A lone phenylalanine, set in a loop between an aspartate and an arginine, is the most distinctive residue of this site on a peptidase inhibitor I78 family protein.

The target sequence is: MAGSDMPESSMPGSDVDESDMSMGEEAAADEAAAGCQAAADALGVWIGKSYEEAKGDIEAGEGVAMIRVIRPDQAVTQDFRPDRLNVELDAEDNVTRIYCG

The binder, an antibody Fv, starts as: VH: EVQLLESGGGLEQPGGSLRLSCVVSGFTVSELNFNWVRQAPGKGLEWVAIIRYEEGRKYHADSVKGRFTISRDDSKNTLFLQMNNLRAEDTAVYYCTTKVQYRGEPEISFWGQGTLVTVSS VL: DIVMTQSPLSLPVSPGEPASISCRSTQSLLYGGQNYLDWYLQKPGQSPQLLIYLASKRASGVPDRFSGSGSGTYFTLKISRVEAEDFGVYYCVQMLEDPSTFGQGTKLEIK

Here is the predicted structure of the unmutated complex.
Amino acid sequence: MAGSDMPESSMPGSDVDESDMSMGEEAAADEAAAGCQAAADALGVWIGKSYEEAKGDIEAGEGVAMIRVIRPDQAVTQDFRPDRLNVELDAEDNVTRIYCG
Amino acid sequence: EVQLLESGGGLEQPGGSLRLSCVVSGFTVSELNFNWVRQAPGKGLEWVAIIRYEEGRKYHADSVKGRFTISRDDSKNTLFLQMNNLRAEDTAVYYCTTKVQYRGEPEISFWGQGTLVTVSS
Amino acid sequence: DIVMTQSPLSLPVSPGEPASISCRSTQSLLYGGQNYLDWYLQKPGQSPQLLIYLASKRASGVPDRFSGSGSGTYFTLKISRVEAEDFGVYYCVQMLEDPSTFGQGTKLEIK
Repeated sequence: MAGSDMPESSMPGSDVDESDMSMGEEAAADEAAAGCQAAADALGVWIGKSYEEAKGDIEAGEGVAMIRVIRPDQAVTQDFRPDRLNVELDAEDNVTRIYCG
Repeated sequence: EVQLLESGGGLEQPGGSLRLSCVVSGFTVSELNFNWVRQAPGKGLEWVAIIRYEEGRKYHADSVKGRFTISRDDSKNTLFLQMNNLRAEDTAVYYCTTKVQYRGEPEISFWGQGTLVTVSS
Repeated sequence: DIVMTQSPLSLPVSPGEPASISCRSTQSLLYGGQNYLDWYLQKPGQSPQLLIYLASKRASGVPDRFSGSGSGTYFTLKISRVEAEDFGVYYCVQMLEDPSTFGQGTKLEIK
């Protein structure tokens, strides 16, 4: 399932185009995506460095609703979360990539 | 090796209960989104429920809401579907399934073999 | 709920010929620049398998004769040259909201 955390009806349960009634949700998703992207850009200085050293800065990042740490060979959910910061690690727990999704 | 193994299907009367299990190997059940999907005899597929990894949030199809509950037991790496107040229209093969992506690879789905639930007077 | 409607419901095809299946949703599936639409194949006696995700991307192990296209509310699955292993029932699935919903299925069968 897509990684949306929208309500059960994802919009208040109508077959009317819920995107109109959910403009606040879409706008909030755009803000969350922008916030996550800004955090990912700022945290890029940690690429190539130990996750243990970067962890404090990553967890303190503004505009990030959640963080997913991904190790080599780890299978991950197939959903898109514009507010989820992904931190990829190599086998020595060094940060190799930081991105939203 | 990844495996999803369903069990717990069987014959039950209307109003009865069953609990389906899906033992997960090769993945940690709390790290992925897991689903139940059913298929009535001679019919198409119907999504029944999902449990999401983030907060363990659960979503159920309207046709089963209030009667079925998806859950997981992390210590046994097992997904469940508790089915209460069964109806004839719940007769189906029930599949557990997850969809994942490994780094740098396309998506892949994993499905169990299915377990048959028959609800008959 | 988002209703998914497939056409045709039955598609007789000879091996070697192309096939095309359409899928329409009652709401746009476009969100965040992606179309949350999957295609699945269920062969006789087997569990379903993912073919296409995000409307156009092939799942792992899926040959390139399968392609998906479309956006918003209208989507198409094409098989450039049907092979013997391609027969079965094809489903489109919206993946935008919970609950996910399947189309009715299209049975691809030997002409």

All structures and outcomes here come from computation, not experiment. Numbering is sequential along each chain. HC and LC mark the binder's heavy and light chains, and unprefixed residues belong to the target. Each step modifies the parent sequence, the best design so far.

The first step combines HC V100G and HC Y102H in CDR-H3, before the antibody has any reliable placement on the target. One would expect this variant to bind more weakly than the parent sequence. It too lacks a settled pose, so contacts offer no explanation.

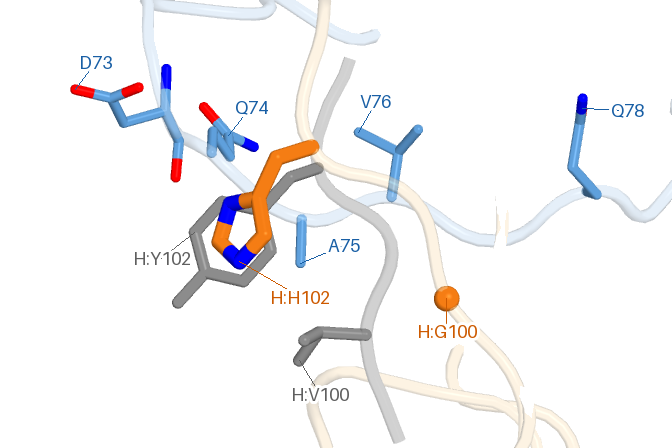
HC Y102H and HC V100G near D73, Q74, A75, V76 and Q78, with old side chains gray, new ones orange and target residues blue. Throughout, dashed lines are the polar contacts of just the one model drawn; the description keeps to bonds found in a majority of the models.

HC I50V and HC R103K alter CDR-H2 and CDR-H3 of the same unplaced antibody. The variant shows reduced predicted binding. Both replacements are conservative, and with the pose still uncertain their cost is unexplained.

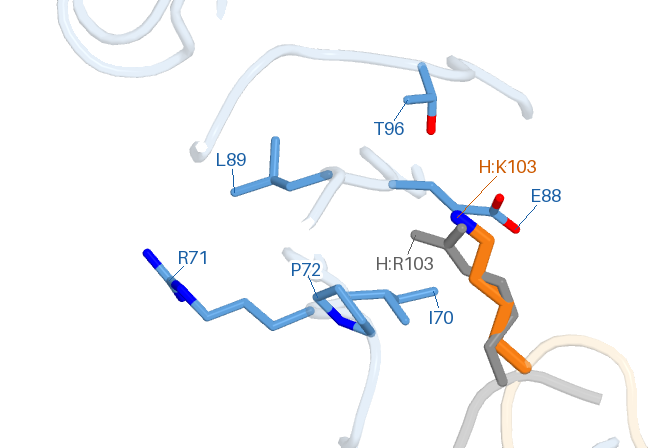
HC R103K near I70, P72, E88 and L89.

HC R52T shortens a CDR-H2 arginine whose partners are undefined. In simulations, the variant is predicted to bind about as favorably as the parent sequence. No clear pose emerges, and the arginine stays.

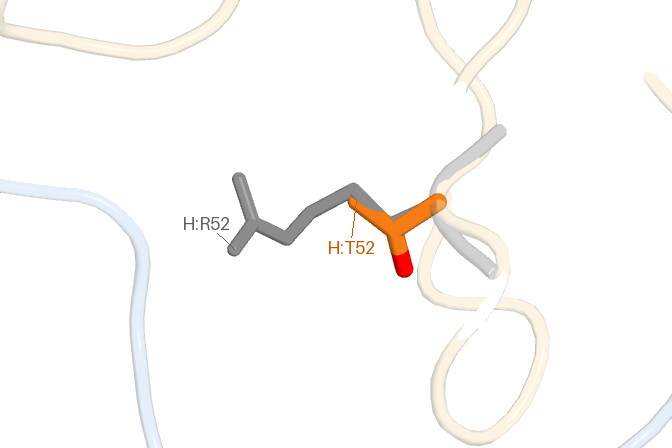
HC R52T, with the old binder laid onto the new pose and no target residue close enough to draw.

HC R52K exchanges that arginine for lysine. Relative to the parent sequence, it is predicted to bind far better, and it is carried forward. A defined complex appears, with a salt bridge from HC K52 to D79. Since arginine is also positive, lysine's slimmer tip may be what suits this position.

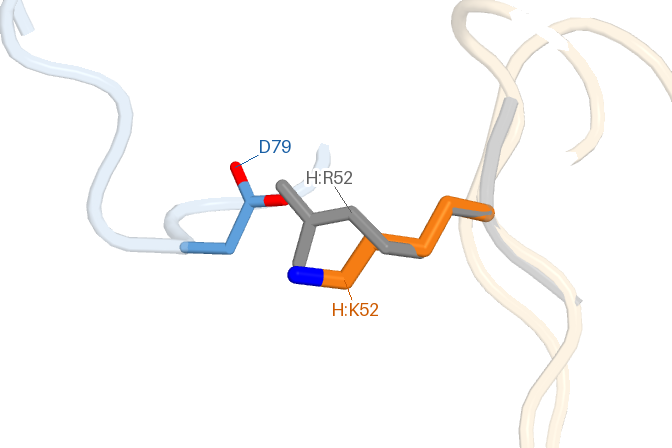
HC R52K beside D79, with the old binder laid onto the new pose.

HC L32Y replaces a CDR-H1 leucine resting against V76 and T77. One would expect this variant to bind far more weakly than the parent sequence. The tyrosine lies on A75 and hydrogen-bonds to its backbone, while HC N33 loses its backbone bond to T77. Satisfying the hydroxyl may pull the loops out of register.

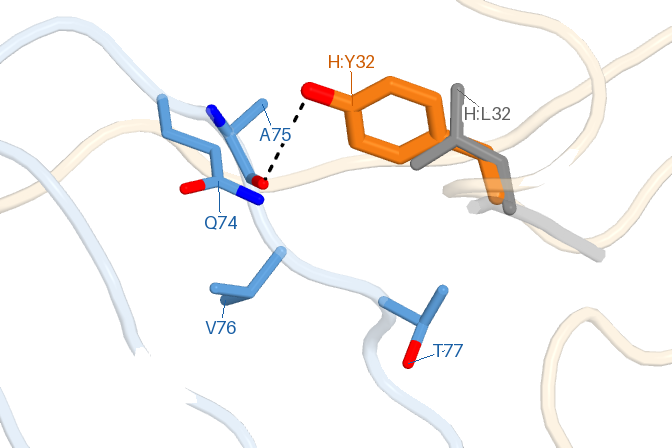
HC L32Y beside A75, V76 and T77.

HC N33V and HC R103Q come next. The asparagine hydrogen-bonds to D79 and, through its backbone, to T77; the arginine pairs with E88 and bonds to the backbones of I70 and L89. The variant shows sharply reduced predicted binding. It has no dependable pose, plausibly because two polar anchors change at once.

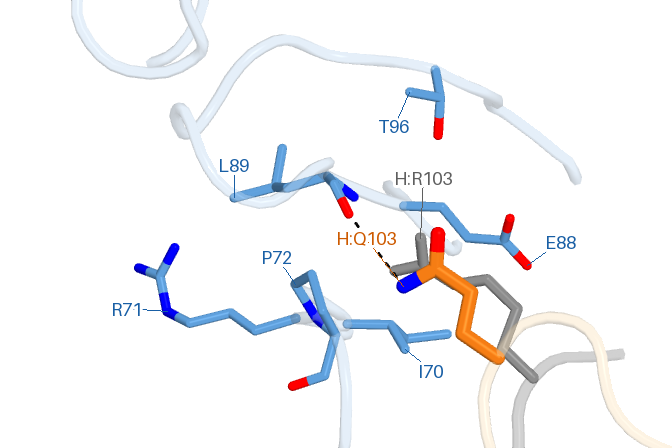
HC R103Q near I70, E88 and L89.

HC Y53E and HC Q101A replace side chains that touch and hydrogen-bond to R84 and Q78, respectively. In simulations, the variant is predicted to bind far less favorably than the parent sequence. The alanine preserves a backbone bond to V76 but cannot hydrogen-bond to Q78. In a shifted pose, the glutamate takes over the R84 salt bridge from HC E54 and approaches D79, probably overloading the region with negative charge.

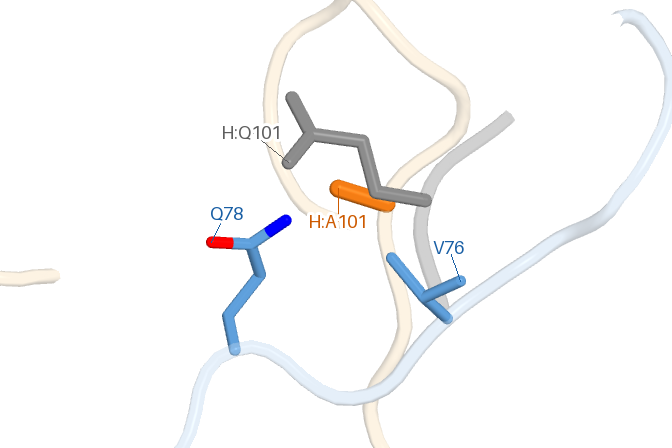
HC Q101A beside V76 and Q78.

HC K52H and HC Y53W change the lysine paired with D79 and the tyrosine bonded to R84. Relative to the parent sequence, the pair is predicted to bind far worse. The placement becomes uncertain, perhaps because histidine is mostly neutral and tryptophan is bulkier and lacks the hydroxyl.

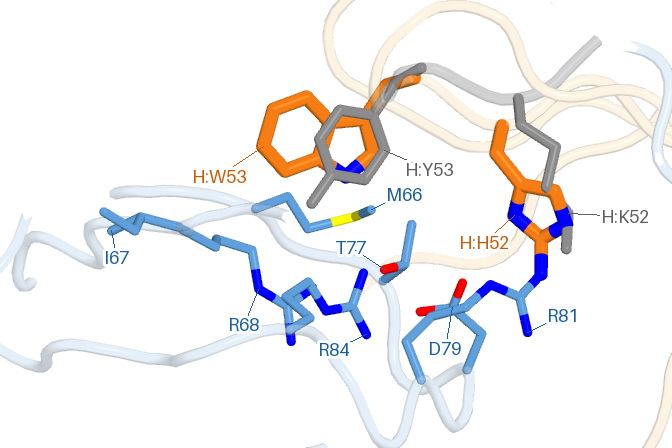
HC Y53W and HC K52H near T77, D79, R81 and R84.

HC E54F, HC G56M and HC K99L arrive together. The glutamate touches M66 and, although near D79, forms salt bridges with R81 and R84; the other two only graze the target. One would expect this variant to bind more weakly than the parent sequence. The phenylalanine keeps M66, the methionine meets G13, and the leucine's backbone bonds to Q78. These contacts apparently fail to repay the loss of both bridges and, as the pose moves, of the one from HC K52 to D79.

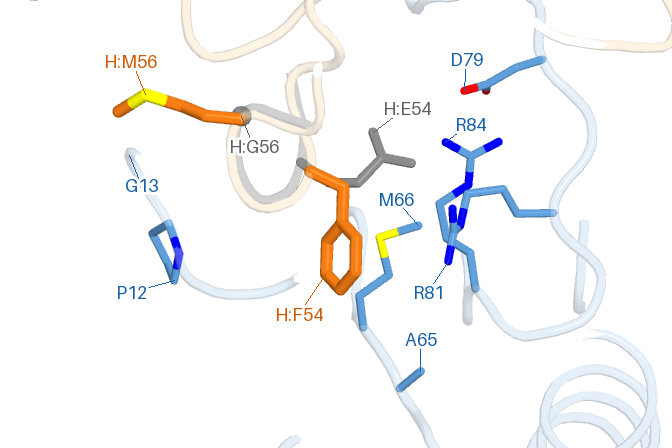
HC E54F and HC G56M near G13, M66, R81 and R84.

HC E54G removes the same bridging glutamate, while HC E107R reverses a charge at the edge of Q78. The variant shows greatly reduced predicted binding. No pose can be trusted, but losing two acids and adding a base may be ill suited to a loop carrying several arginines.

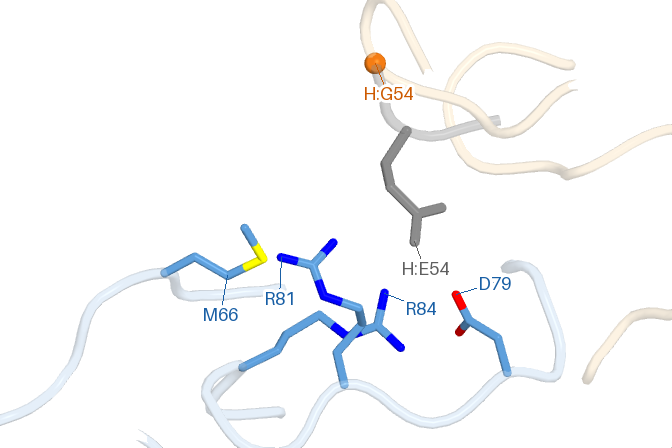
HC E54G near M66, D79, R81 and R84.

HC L32F and HC Y102R replace the leucine against V76 and T77 and a tyrosine against Q74 and A75. In simulations, the variant is predicted to bind more favorably, and it becomes the parent sequence. The phenylalanine covers A75 and V76, while the arginine keeps A75 and hydrogen-bonds to the D73 backbone. A ring without a hydroxyl may suit this small nonpolar patch, though neither replacement can be credited alone.

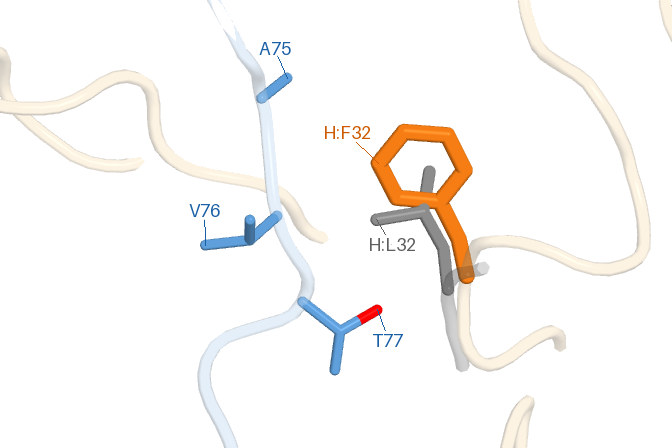
HC L32F beside A75, V76 and T77.

HC N33H, HC E55S and HC Y59T alter the asparagine holding T77 and D79, a glutamate with no lasting partner, and a tyrosine lying on E18 and S19. Relative to the parent sequence, the trio is predicted to bind far worse. The pose loses definition, as it did when HC N33 was last replaced, which implicates the asparagine without isolating it.

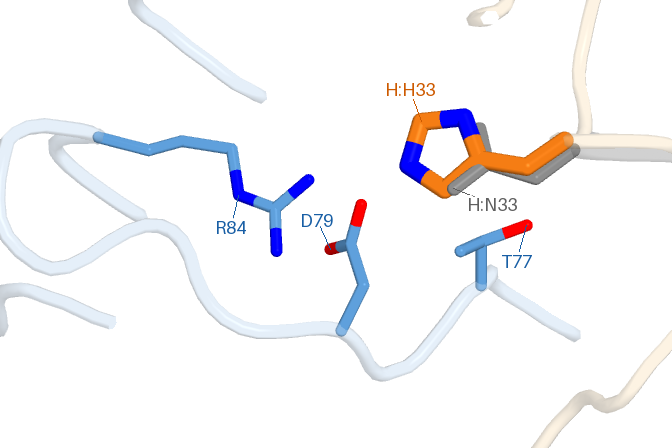
HC N33H near T77, D79 and R84, with the variant laid onto the earlier pose.

HC R103M replaces the arginine engaging E88 and the L89 backbone, and LC E97I a glutamate that brushes M21. One would expect this variant to bind about as tightly as the parent sequence, which is retained. The methionine lies against P72 and E88, and a shifted pose adds a salt bridge from HC K58 to D15 and a backbone bond from HC K99 to Q78. These may offset the arginine's lost bonds.

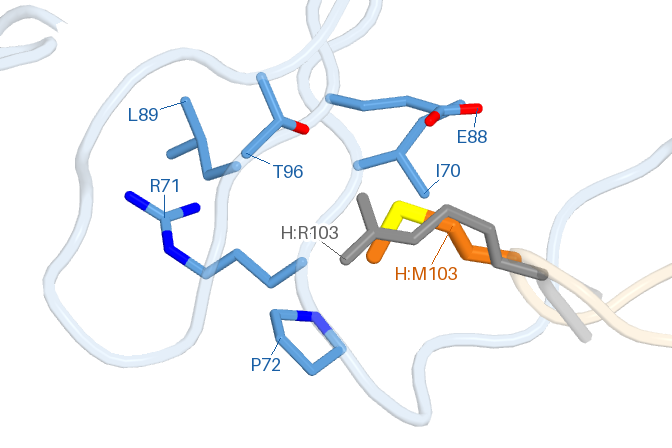
HC R103M near P72, E88 and L89.

HC I50F, LC M95F and LC L96R span both chains. The isoleucine has no persistent target contact; in CDR-L3, the methionine skims F80 and the leucine rests on it. The variant shows improved predicted binding, and all three replacements are kept. LC F95 lies against D79 and LC R96 against F80, while HC F50 still lacks a partner. The pose shifts, giving HC K99 a backbone bond to Q78 and HC R103 a bond to the I70 backbone. This reseating may explain the gain, even though HC K52 leaves D79 and nears the like-charged R81.

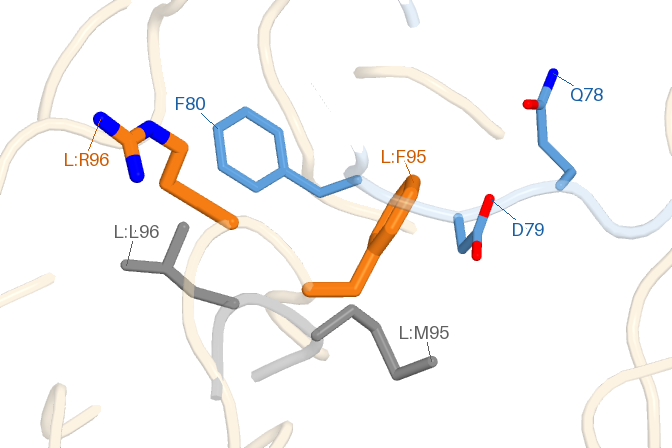
LC M95F and LC L96R beside Q78, D79 and F80.

HC R57K changes a CDR-H2 arginine salt-bridged to E18. In simulations, the variant is predicted to bind about as favorably as the parent sequence, and it is not adopted. The lysine touches E18 without the bridge, suggesting that this ion pair contributes little.

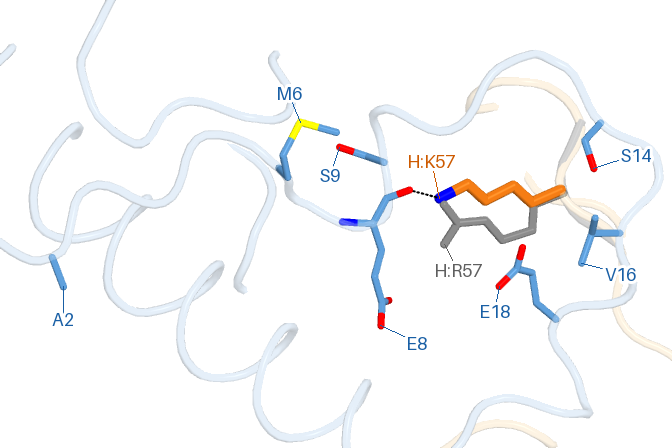
HC R57K near S14, V16 and E18.

HC F50I restores isoleucine at a position without a target partner, and HC Q101Y replaces the glutamine bonded to V76 and Q78. Relative to the parent sequence, the pair is predicted to bind about the same and is set aside. The tyrosine keeps the V76 backbone bond, lies along V76 to Q78, and hydrogen-bonds to the target's Y99 instead of Q78. The exchange looks even, and HC F50 may be dispensable, unless opposing effects cancel.

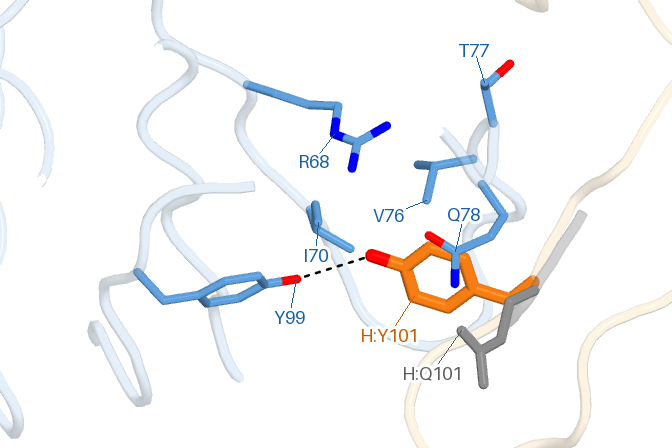
HC Q101Y beside the target's V76, T77, Q78 and Y99.

HC E54N and HC R103G neutralize the glutamate bridging R81 and R84 and the arginine holding I70, E88 and L89. One would expect this variant to bind far more weakly than the parent sequence. The pose moves, and both new residues scarcely reach the target. Losing salt bridges at two separate places is the likely cause.

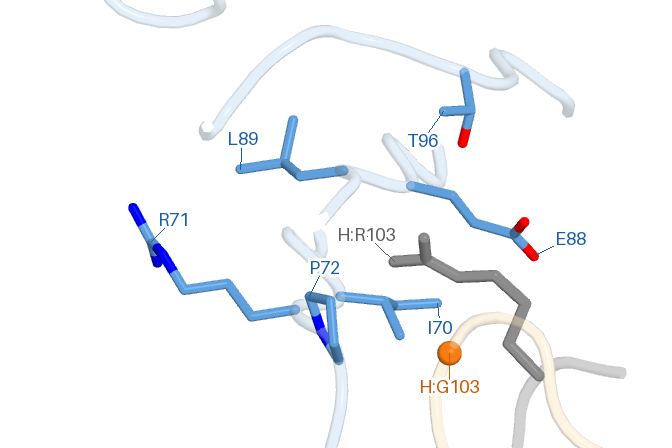
HC R103G near I70, P72, E88 and L89.

HC R102K and HC R103Y replace the arginine bonded to the D73 backbone and its neighbor paired with E88. The variant shows reduced predicted binding. In an altered pose, the lysine touches Q74 and A75, and the tyrosine rests on E88 and hydrogen-bonds to T96. That seems too little to replace the salt bridge and the arginines' bonds to the target backbone.

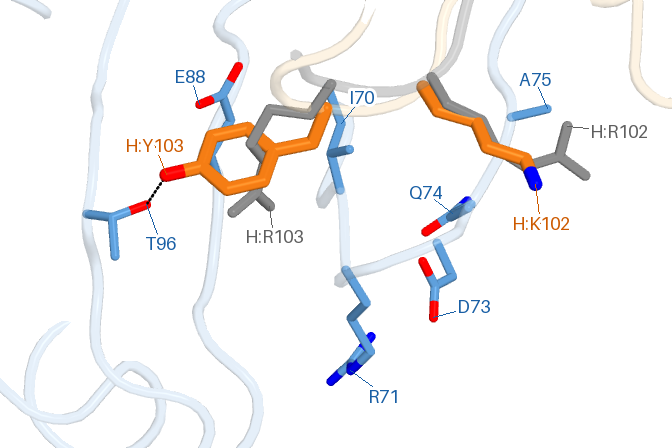
HC R103Y and HC R102K near D73, Q74, A75, E88 and T96.

The best design overall carries HC L32F, HC I50F, HC R52K, HC Y102R, LC M95F and LC L96R. It is predicted to bind far better than the starting antibody, through an interface modelled with moderate confidence.

Its sequence is: VH: EVQLLESGGGLEQPGGSLRLSCVVSGFTVSEFNFNWVRQAPGKGLEWVAFIKYEEGRKYHADSVKGRFTISRDDSKNTLFLQMNNLRAEDTAVYYCTTKVQRRGEPEISFWGQGTLVTVSS VL: DIVMTQSPLSLPVSPGEPASISCRSTQSLLYGGQNYLDWYLQKPGQSPQLLIYLASKRASGVPDRFSGSGSGTYFTLKISRVEAEDFGVYYCVQFREDPSTFGQGTKLEIK

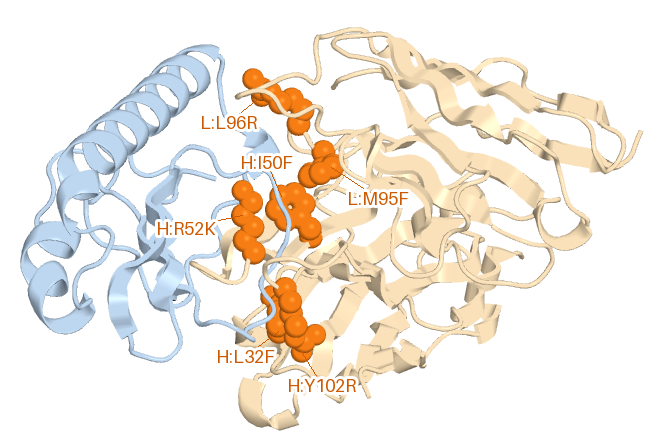
The whole final complex, with the target pale blue, the binder pale orange and side chains that differ from the start as orange spheres.

The predictions favor a binder that follows the target loop from D73 to R84. Backbone bonds from HC N33, HC K99 and HC Q101 hold its center, HC F32 and HC V100 give nonpolar cover to V76, and HC R102 reaches the D73 backbone. LC Y31, LC Y36 and LC R96 offer rings or a long side chain to F80, with LC F95 alongside. Farther out, HC residues 57 to 60 and HC K65 meet the acidic stretch from D15 to D20.

The clearest single preference is lysine at HC 52, although its salt bridge does not persist. Combined replacements also point to asparagine at HC 33, tyrosine at HC 53, an acid at HC 54 facing R81 and R84, and arginine, or possibly methionine, at HC 103. The predictions argue against tyrosine at HC 32, an extra acid beside D79, and removing several polar anchors at once.